# Shaping a minibinder against an EthD domain

The binder covers a surface of helices, a strand and neighbouring loops on its target, an EthD domain-containing protein. Hydrophobic and charged side chains lie close together there. All structures and outcomes here are computed predictions, untested by experiment.

Target sequence: MVGPDGPAPVEGEGLGDGPVRLIAFVKRREGTTREEFLEHWRDRHGPLIRDTPGLARHIERYEQMAARPGDRSGWDGVAVQQFRSWSDFVGLLSDPAAAAMRADEEAFLDPASTKVVFTADRVVVIGDDALTSDVEMTLDEPVTPLDELSPEGGREPRERSR

Starting binder, 85 residues: MMSVEEAYKEGDKILEKIPKEAPVFIYGKLLEVAKILKENGVSKKEIMKYLYENYYQGVKKEPEFQEDHAKVILSLLKKVEEELK

Predicted starting complex, target first:
């Protein structure tokens, strides 16, 4: 490459402004049980990211989805990570705080087995695009017709309006 | 302190082991190699040339090459260069 500026790479041209979503499929580190993996992921790794400004500030959304007991896919979990921009994603990867995140991942994950898909925009085919947190509330508290026959039982469940 | 030749061989080993699909490890490993080379007398210019030629070019040859991923790597290389100042 000639000179420090050489041919100008169009570095930002292919990256765009975002948003960025990636889906990571993970396997636990050899020698750990499924329970040890889930406990570490939920109780140590998640809070590490959430409570470290150099990590959390880059991330718009971070979700952990453990494989169910009896799953036969060979994966132990799926993480969804979302960023407002490609610059935020690169910022996470190069933040000095990321060293702690990498070290923690080596303690409970098999990084060589990880697979990542960068996904396009989400298309909601069924479901309410405005609701993410109320779905489990609906499943946890089904309303039955008999409850509606009781005047006191007619108290409105929290409506998805948020 | 190792020789320059030994430092490059150590760098080669580290680069070969970077998990291809775990982006979180890429920057740290590139920076590790860069620091090993710098500590053993390799100039910043030669370090960056080495990483470009021996990591980035390898990514472009992968059957699963993805242009967006390669451009992320170029952005990370720029961050490594800034760190070596």
């Amino acid at each position: 490459m000639v000179g420090p500026d050489g041919p100008a790479p169009v570095e930002g041209e292919g990256l765009g402004d975002g948003p960025v979503r990636l889906i990571a499929f993970v396997k636990r580190r050899e020698g750990t049980t499924r329970e040890e993996f889930l406990e570490h992921w939920r109780d140590r790794h998640g809070p590490l990211i959430r409570d470290t400004p150099g990590l959390a500030r880059h991330i718009e959304r971070y979700e952990q989805m453990a494989a169910r007991p009896g799953d036969r896919s060979g994966w132990d979990g799926v993480a969804v990570q979302q960023f407002r921009s490609w610059s935020d994603f690169v910022g996470l990867l190069s933040d000095p705080a990321a060293a702690a995140m990498r070290a923690d991942e080596e303690a409970f994950l098999d990084p060589a087995s990880t697979k990542v898909v960068f996904t396009a925009d989400r298309v909601v085919v069924i479901g309410d695009d405005a609701l993410t947190s109320d779905v489990e509330m609906t499943l946890d508290e089904p309303v039955t017709p008999l409850d509606e026959l009781s005047p006191e039982g007619g108290r409105e469940p929290r409506e998805r309006s948020r | 302190m190792m020789s320059v030749e030994e430092a490059y061989k150590e760098g080669d080993k580290i680069l070969e082991k970077i998990p291809k699909e775990a982006p979180v490890f890429i920057y740290g490993k590139l920076l590790e190699v860069a620091k090993i080379l710098k500590e053993n007398g390799v100039s910043k210019k030669e370090i960056m040339k080495y990483l470009y030629e021996n990591y980035y070019q390898g990514v472009k040859k992968e059957p699963e090459f993805q242009e967006d991923h390669a451009k992320v790597i170029l952005s990370l290389l720029k961050k490594v260069e800034e760190e070596l100042k």

Each step changes binder residues in the working design, the best one so far.

## Step 1: Lys71 to Glu, Leu76 to Arg

In the binder's fourth helix, Lys71 rests against target Leu15, and Leu76 against target Leu93. Is this variant expected to bind the target worse?

Result: Yes, far worse, and both changes are dropped. No reliable bound arrangement emerges. Placing charged arginine against a leucine may be costly, but neither change is tested alone.

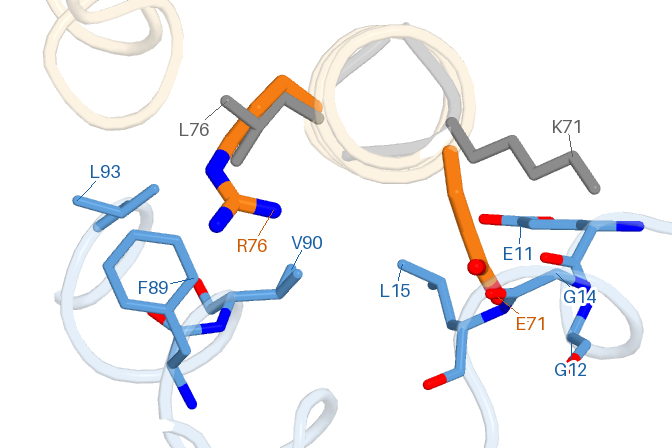
Lys71 to Glu and Leu76 to Arg, overlaid on the earlier pose near target Leu15 and Leu93, with old side chains gray, new ones orange and target residues blue. Dashes in these pictures mark polar contacts in a single prediction; some don't hold up in repeat predictions, and the text doesn't count them.

## Step 2: Val24 to Ser

Val24, in the second helix, touches target Met101 and Arg102. Is predicted binding diminished with serine here?

Result: No; it is enhanced, and Ser24 is kept. It hydrogen-bonds to target Glu105, suggesting that a small polar group suits this charged patch. Elsewhere, binder Ala22 reaches target Pro111, and binder Gln66 bonds to the backbone of target Val116.

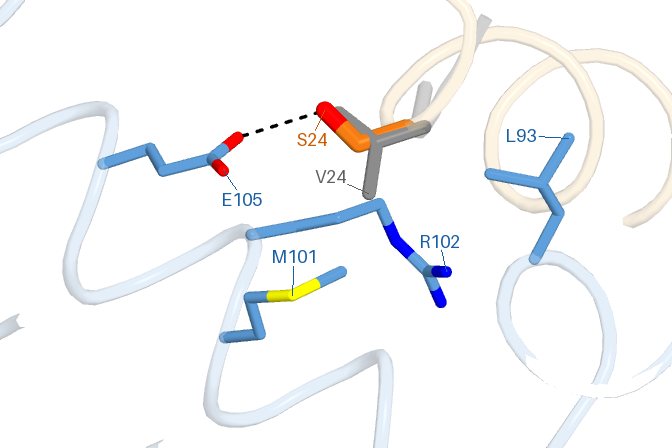
Val24 to Ser, beside target Met101, Arg102 and Glu105.

## Step 3: Glu21 to His

Loop residue Glu21 lies against target Lys115 and hydrogen-bonds to the Val116 backbone. Does histidine leave predicted binding intact?

Result: Yes, essentially untouched, and the working design stands. His21 still meets target Lys115, although neither it nor binder Gln66 bonds to target Val116.

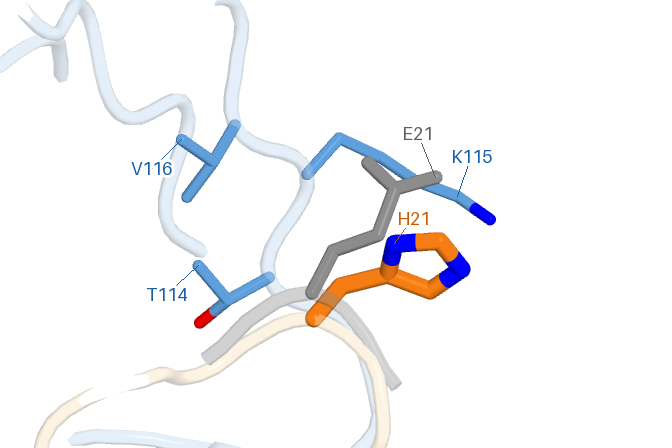
Glu21 to His, beside target Thr114, Lys115 and Val116.

## Step 4: Glu21 to His, Pro23 to Phe, Phe25 to Tyr, Met48 to Ile

Glu21 holds the target strand. In the second helix, Pro23 touches target Phe89 and Leu93, while Phe25 meets target Arg102, Glu105, Glu106 and Pro111. Third-helix Met48 has no lasting contact. Do these changes compromise modelled recognition?

Result: No, recognition improves, and all four are kept. Phe23 retains proline's partners and adds target Val116 and Phe118. His21 lies along target Thr114 to Val116 with the backbone bond, Tyr25 loses target Glu105, and Ile48 stays off the interface. Fuller hydrophobic coverage by Phe23 is a plausible reason, though no change is isolated.

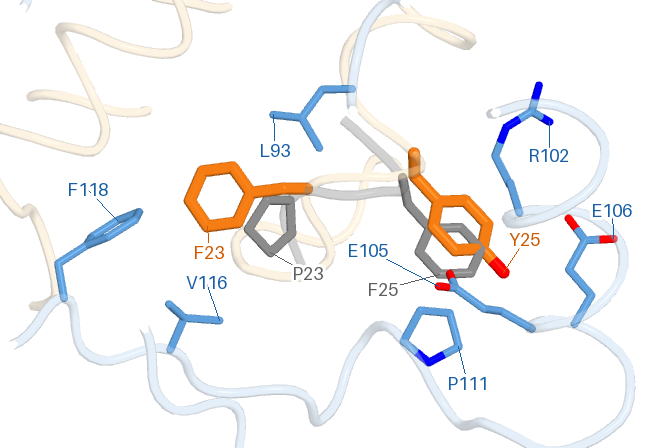
Pro23 to Phe and Phe25 to Tyr, with target Leu93, Arg102, Pro111 and Phe118.

## Step 5: Tyr52 to Trp

Third-helix Tyr52 touches target Val2 and Pro7. Is the tryptophan variant expected to bind worse?

Result: No, about equally, so Tyr52 stays. Trp52 meets target Gly3 and Pro4 instead, apparently an even trade near the target's N-terminus.

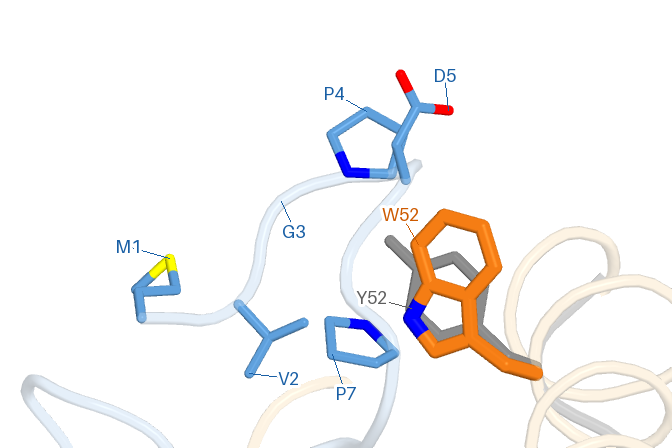
Tyr52 to Trp, near target Val2, Gly3, Pro4 and Pro7.

## Step 6: Phe23 to Asp, Glu81 to Lys

Phe23 sits among target Phe89, Leu93, Val116 and Phe118; fourth-helix Glu81 has no regular target partner. Is predicted binding diminished in this variant?

Result: Yes, greatly diminished, and the pair is discarded. The binder shifts, Asp23 loses target Val116 and Phe118, and Lys81 gains no partner. A short, charged side chain in a hydrophobic patch is the likelier cause.

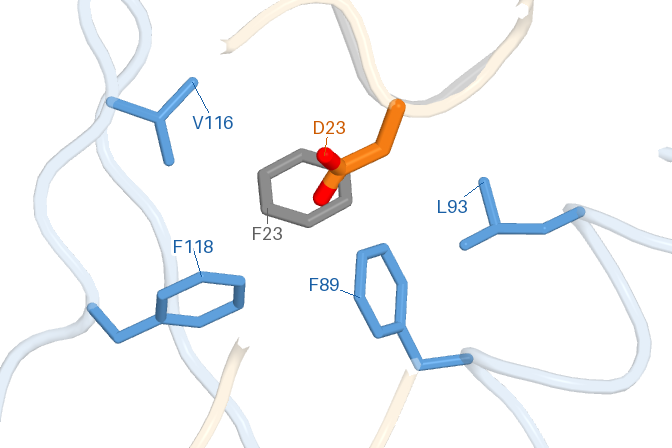
Phe23 to Asp, among target Phe89, Leu93, Val116 and Phe118.

## Step 7: His21 to Phe

His21 lies along target Thr114, Lys115 and Val116, bonding to the backbone. Does phenylalanine leave predicted binding intact?

Result: Yes, essentially untouched; His21 stays. Phe21 only grazes target Thr114 and Val116, while binder Lys71 gains target Trp86. The backbone bond appears dispensable.

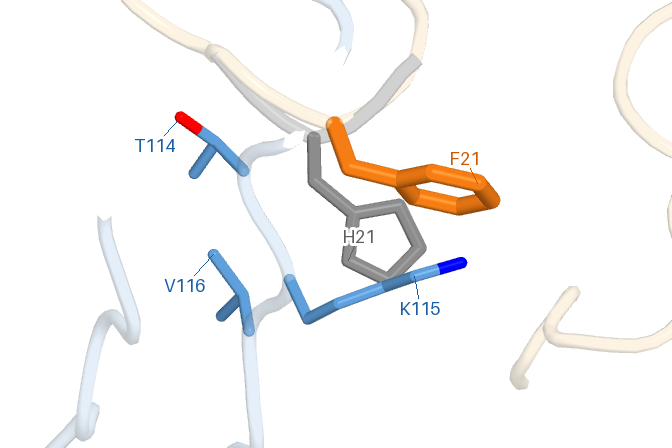
His21 to Phe, beside target Thr114, Lys115 and Val116.

## Step 8: His21 to Asn, Tyr27 to Trp

His21 follows the target strand, and second-helix Tyr27 touches target Ser94. Does this pair compromise modelled recognition?

Result: Yes, recognition is compromised, and neither is kept. Asn21 leaves target Val116 and bonds to the Thr114 backbone, while Trp27 adds target Leu93. Either reduced strand contact or tryptophan's bulk could be responsible.

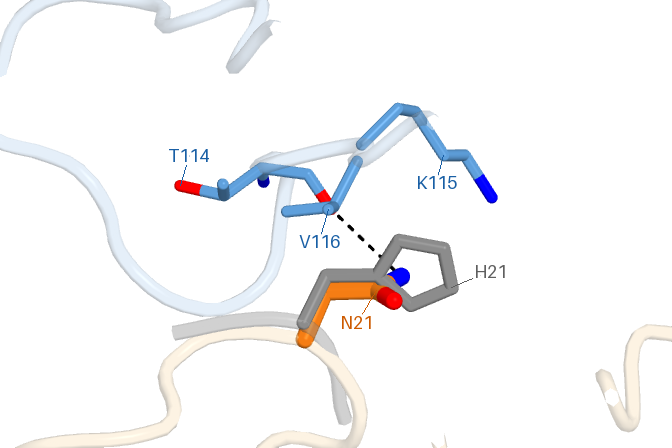
His21 to Asn, beside target Thr114, Lys115 and Val116.

## Step 9: Lys71 to Asp

Lys71 leans on the target loop at Gly14 and Leu15. Is the aspartate variant expected to bind worse?

Result: No, about equally, and Lys71 stays. Asp71 touches target Trp86, which gains a hydrogen bond from binder Ser75 but loses binder Asp68. These exchanges seem to balance.

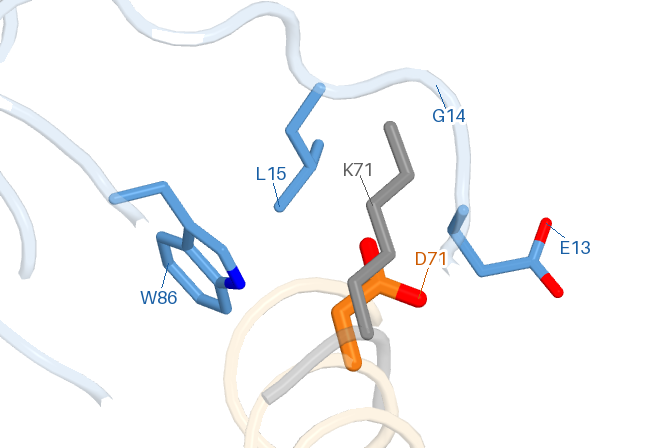
Lys71 to Asp, near target Gly14, Leu15 and Trp86.

## Step 10: Asp12 to Ala, Lys44 to Glu

Neither first-helix Asp12 nor third-helix Lys44 consistently touches the target. Is predicted binding diminished in this variant?

Result: No; it is enhanced, and both are kept. The new residues also stay off the interface. Binder Tyr27 gains target Leu93, but the contacts offer no clear explanation.

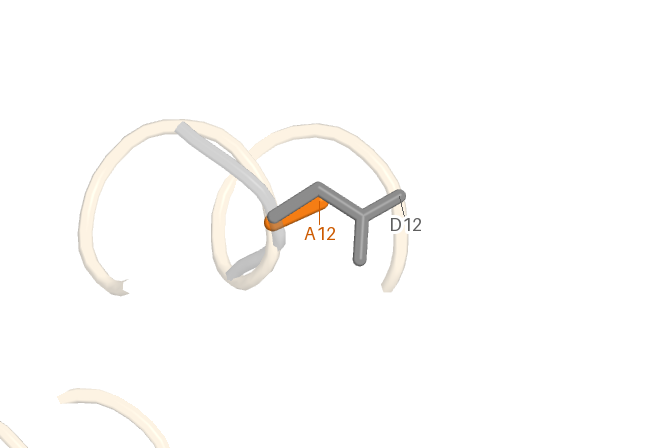
Asp12 to Ala, with no target residue near enough to draw.

## Step 11: Tyr27 to Ile

Tyr27 now covers target Leu93 and Ser94. Does isoleucine leave predicted binding intact?

Result: No, it impairs it, so Tyr27 stays. Ile27 has the same partners, leaving the loss unexplained by contacts. Tyrosine may fit better than either a branched chain or the larger tryptophan.

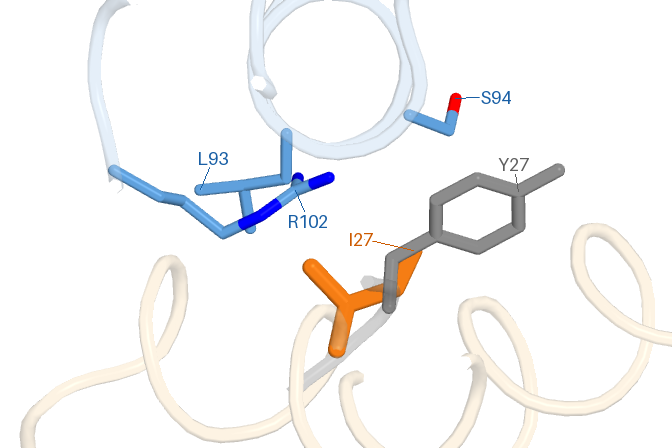
Tyr27 to Ile, near target Leu93, Ser94 and Arg102.

## Step 12: Tyr25 to His, Phe65 to Ile

Tyr25 touches target Arg102, Glu106 and Pro111; Phe65, in a binder loop, has no stable contact. Do these changes compromise modelled recognition?

Result: No, recognition improves, and both are kept. His25 retains those partners and hydrogen-bonds to target Glu105, while binder Ser24 switches its bond to target Arg102. Binder Ser75 also bonds to the backbone of target Gly12. Better polar pairing may explain the gain, though Ile65, still off the interface, could contribute.

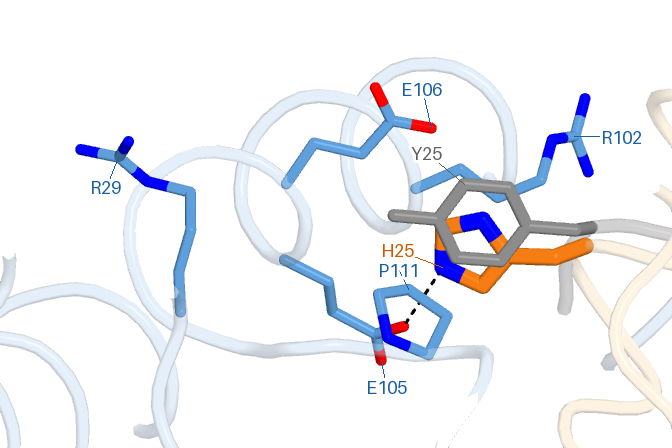
Tyr25 to His, among target Arg102, Glu105, Glu106 and Pro111.

## Step 13: His21 to Phe, Leu74 to Lys

His21 bonds to the target strand, and fourth-helix Leu74 just brushes target Pro9. Is this variant expected to bind worse?

Result: No, about equally, and neither is adopted. Phe21 lies along the strand without the bond, and binder Ser75 loses its own backbone bond. A salt bridge from Lys74 to target Glu11 may compensate.

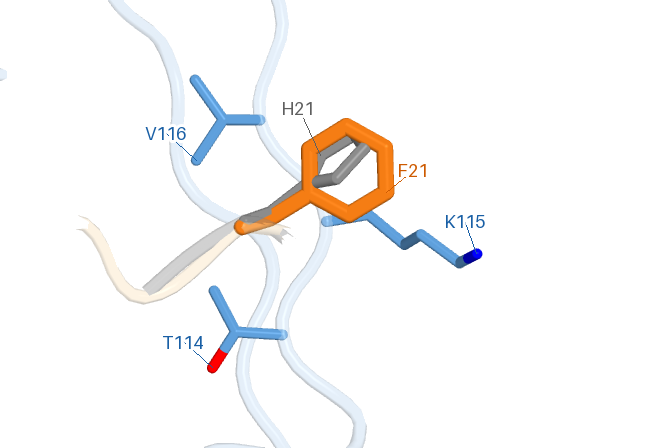
His21 to Phe, alongside target Thr114, Lys115 and Val116.

## Step 14: Phe23 to Ile, Lys49 to Tyr, Lys60 to Arg, Leu76 to Ile

Phe23 spans the hydrophobic patch, and Leu76 touches target Leu93. Both third-helix lysines lack lasting contacts. Is predicted binding diminished in this variant?

Result: Yes, sharply diminished, and all are dropped. Ile23 and binder His21 no longer rest on target Val116, and binder Ser24 trades target Arg102 for Glu105. Tyr49 reaches target Gly3 and Pro4, Arg60 stays free, and Ile76 keeps its partner. Losing the ring at position 23 is a plausible but unisolated cause.

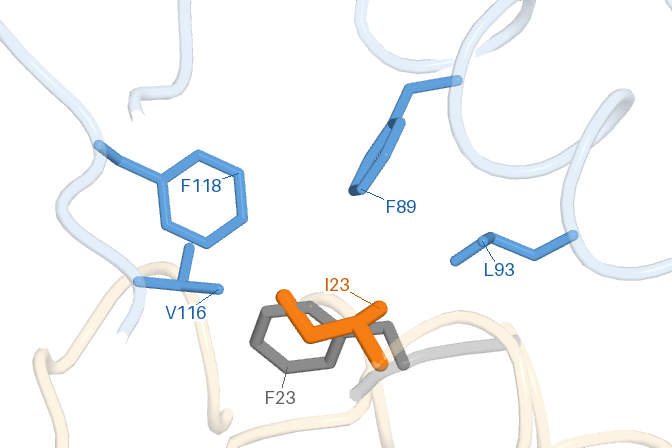
Phe23 to Ile, among target Phe89, Leu93, Val116 and Phe118.

## Step 15: Ala22 to Leu, Glu53 to Thr, Asp68 to Pro, Ser75 to Thr

Loop residue Ala22 touches target Pro111, while third-helix Glu53 has no regular partner. In the fourth helix, Asp68 meets target Phe118, and Ser75 meets target Gly12 and Val90. Do these changes leave predicted binding intact?

Result: No, they impair it severely, and none is kept. Leu22 adds target Glu105 and Thr114, Pro68 adds target Trp86, and Thr53 stays free. Thr75 swaps the Gly12 bond for contact with target Leu15, and binder Ser24 again trades target Arg102 for Glu105. Crowding by leucine or helix strain from proline might outweigh the added contacts.

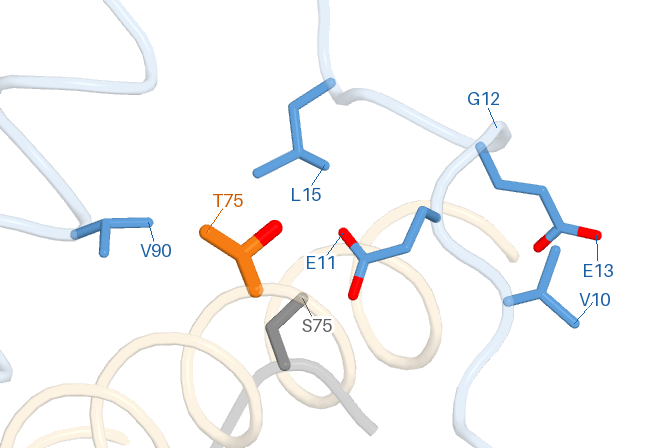
Ser75 to Thr, near target Gly12, Leu15 and Val90.

## Step 16: Asp68 to Glu, Leu74 to Ile

Asp68 touches target Phe118, and Leu74 skims target Pro9. Does this pair compromise modelled recognition?

Result: No, recognition is essentially unaffected, and the working design stands. Glu68 adds target Trp86, and Ile74 settles against target Pro9. Both preserve side-chain character, which may explain the tolerance.

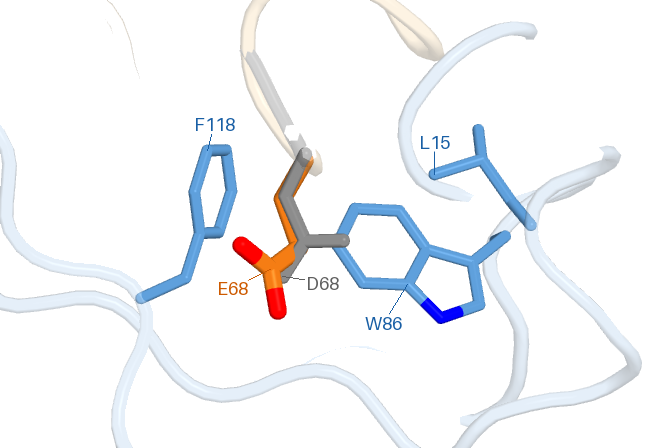
Asp68 to Glu, near target Leu15, Trp86 and Phe118.

## What this target wants

The best design comes from step 12 and is predicted to bind far better than the start. It carries Ala12, His21, Phe23, Ser24, His25, Glu44, Ile48 and Ile65.

Final binder: MMSVEEAYKEGAKILEKIPKHAFSHIYGKLLEVAKILKENGVSEKEIIKYLYENYYQGVKKEPEIQEDHAKVILSLLKKVEEELK

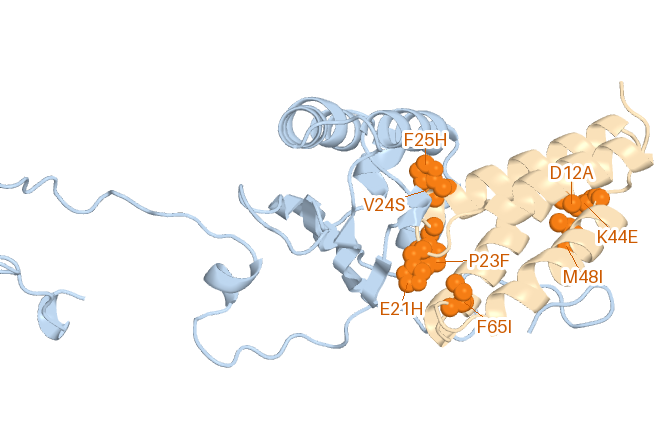
The final complex, with the target pale blue, the binder pale orange and side chains that differ from the start as orange spheres.

The predictions favor an aromatic ring at binder position 23, spanning target Phe89, Leu93, Val116 and Phe118, with hydrophobic binder Val72 and Leu76 sharing that patch. Beside it, they favor hydrogen-bonding side chains, Ser24 and His25, facing target Arg102 and Glu105, and tyrosine at binder position 27 over target Leu93 and Ser94.

The edges appear more forgiving. Binder position 21 accepts histidine or phenylalanine along the target strand, and positions 52, 71 and 74 tolerate some variation.

The predictions argue against isoleucine at binder position 27. Less certainly, because the changes come in groups, they discourage charge at 23 or 76, a smaller side chain at 23, bulk at 22 and proline at 68. Added contacts alone do not ensure better predicted binding.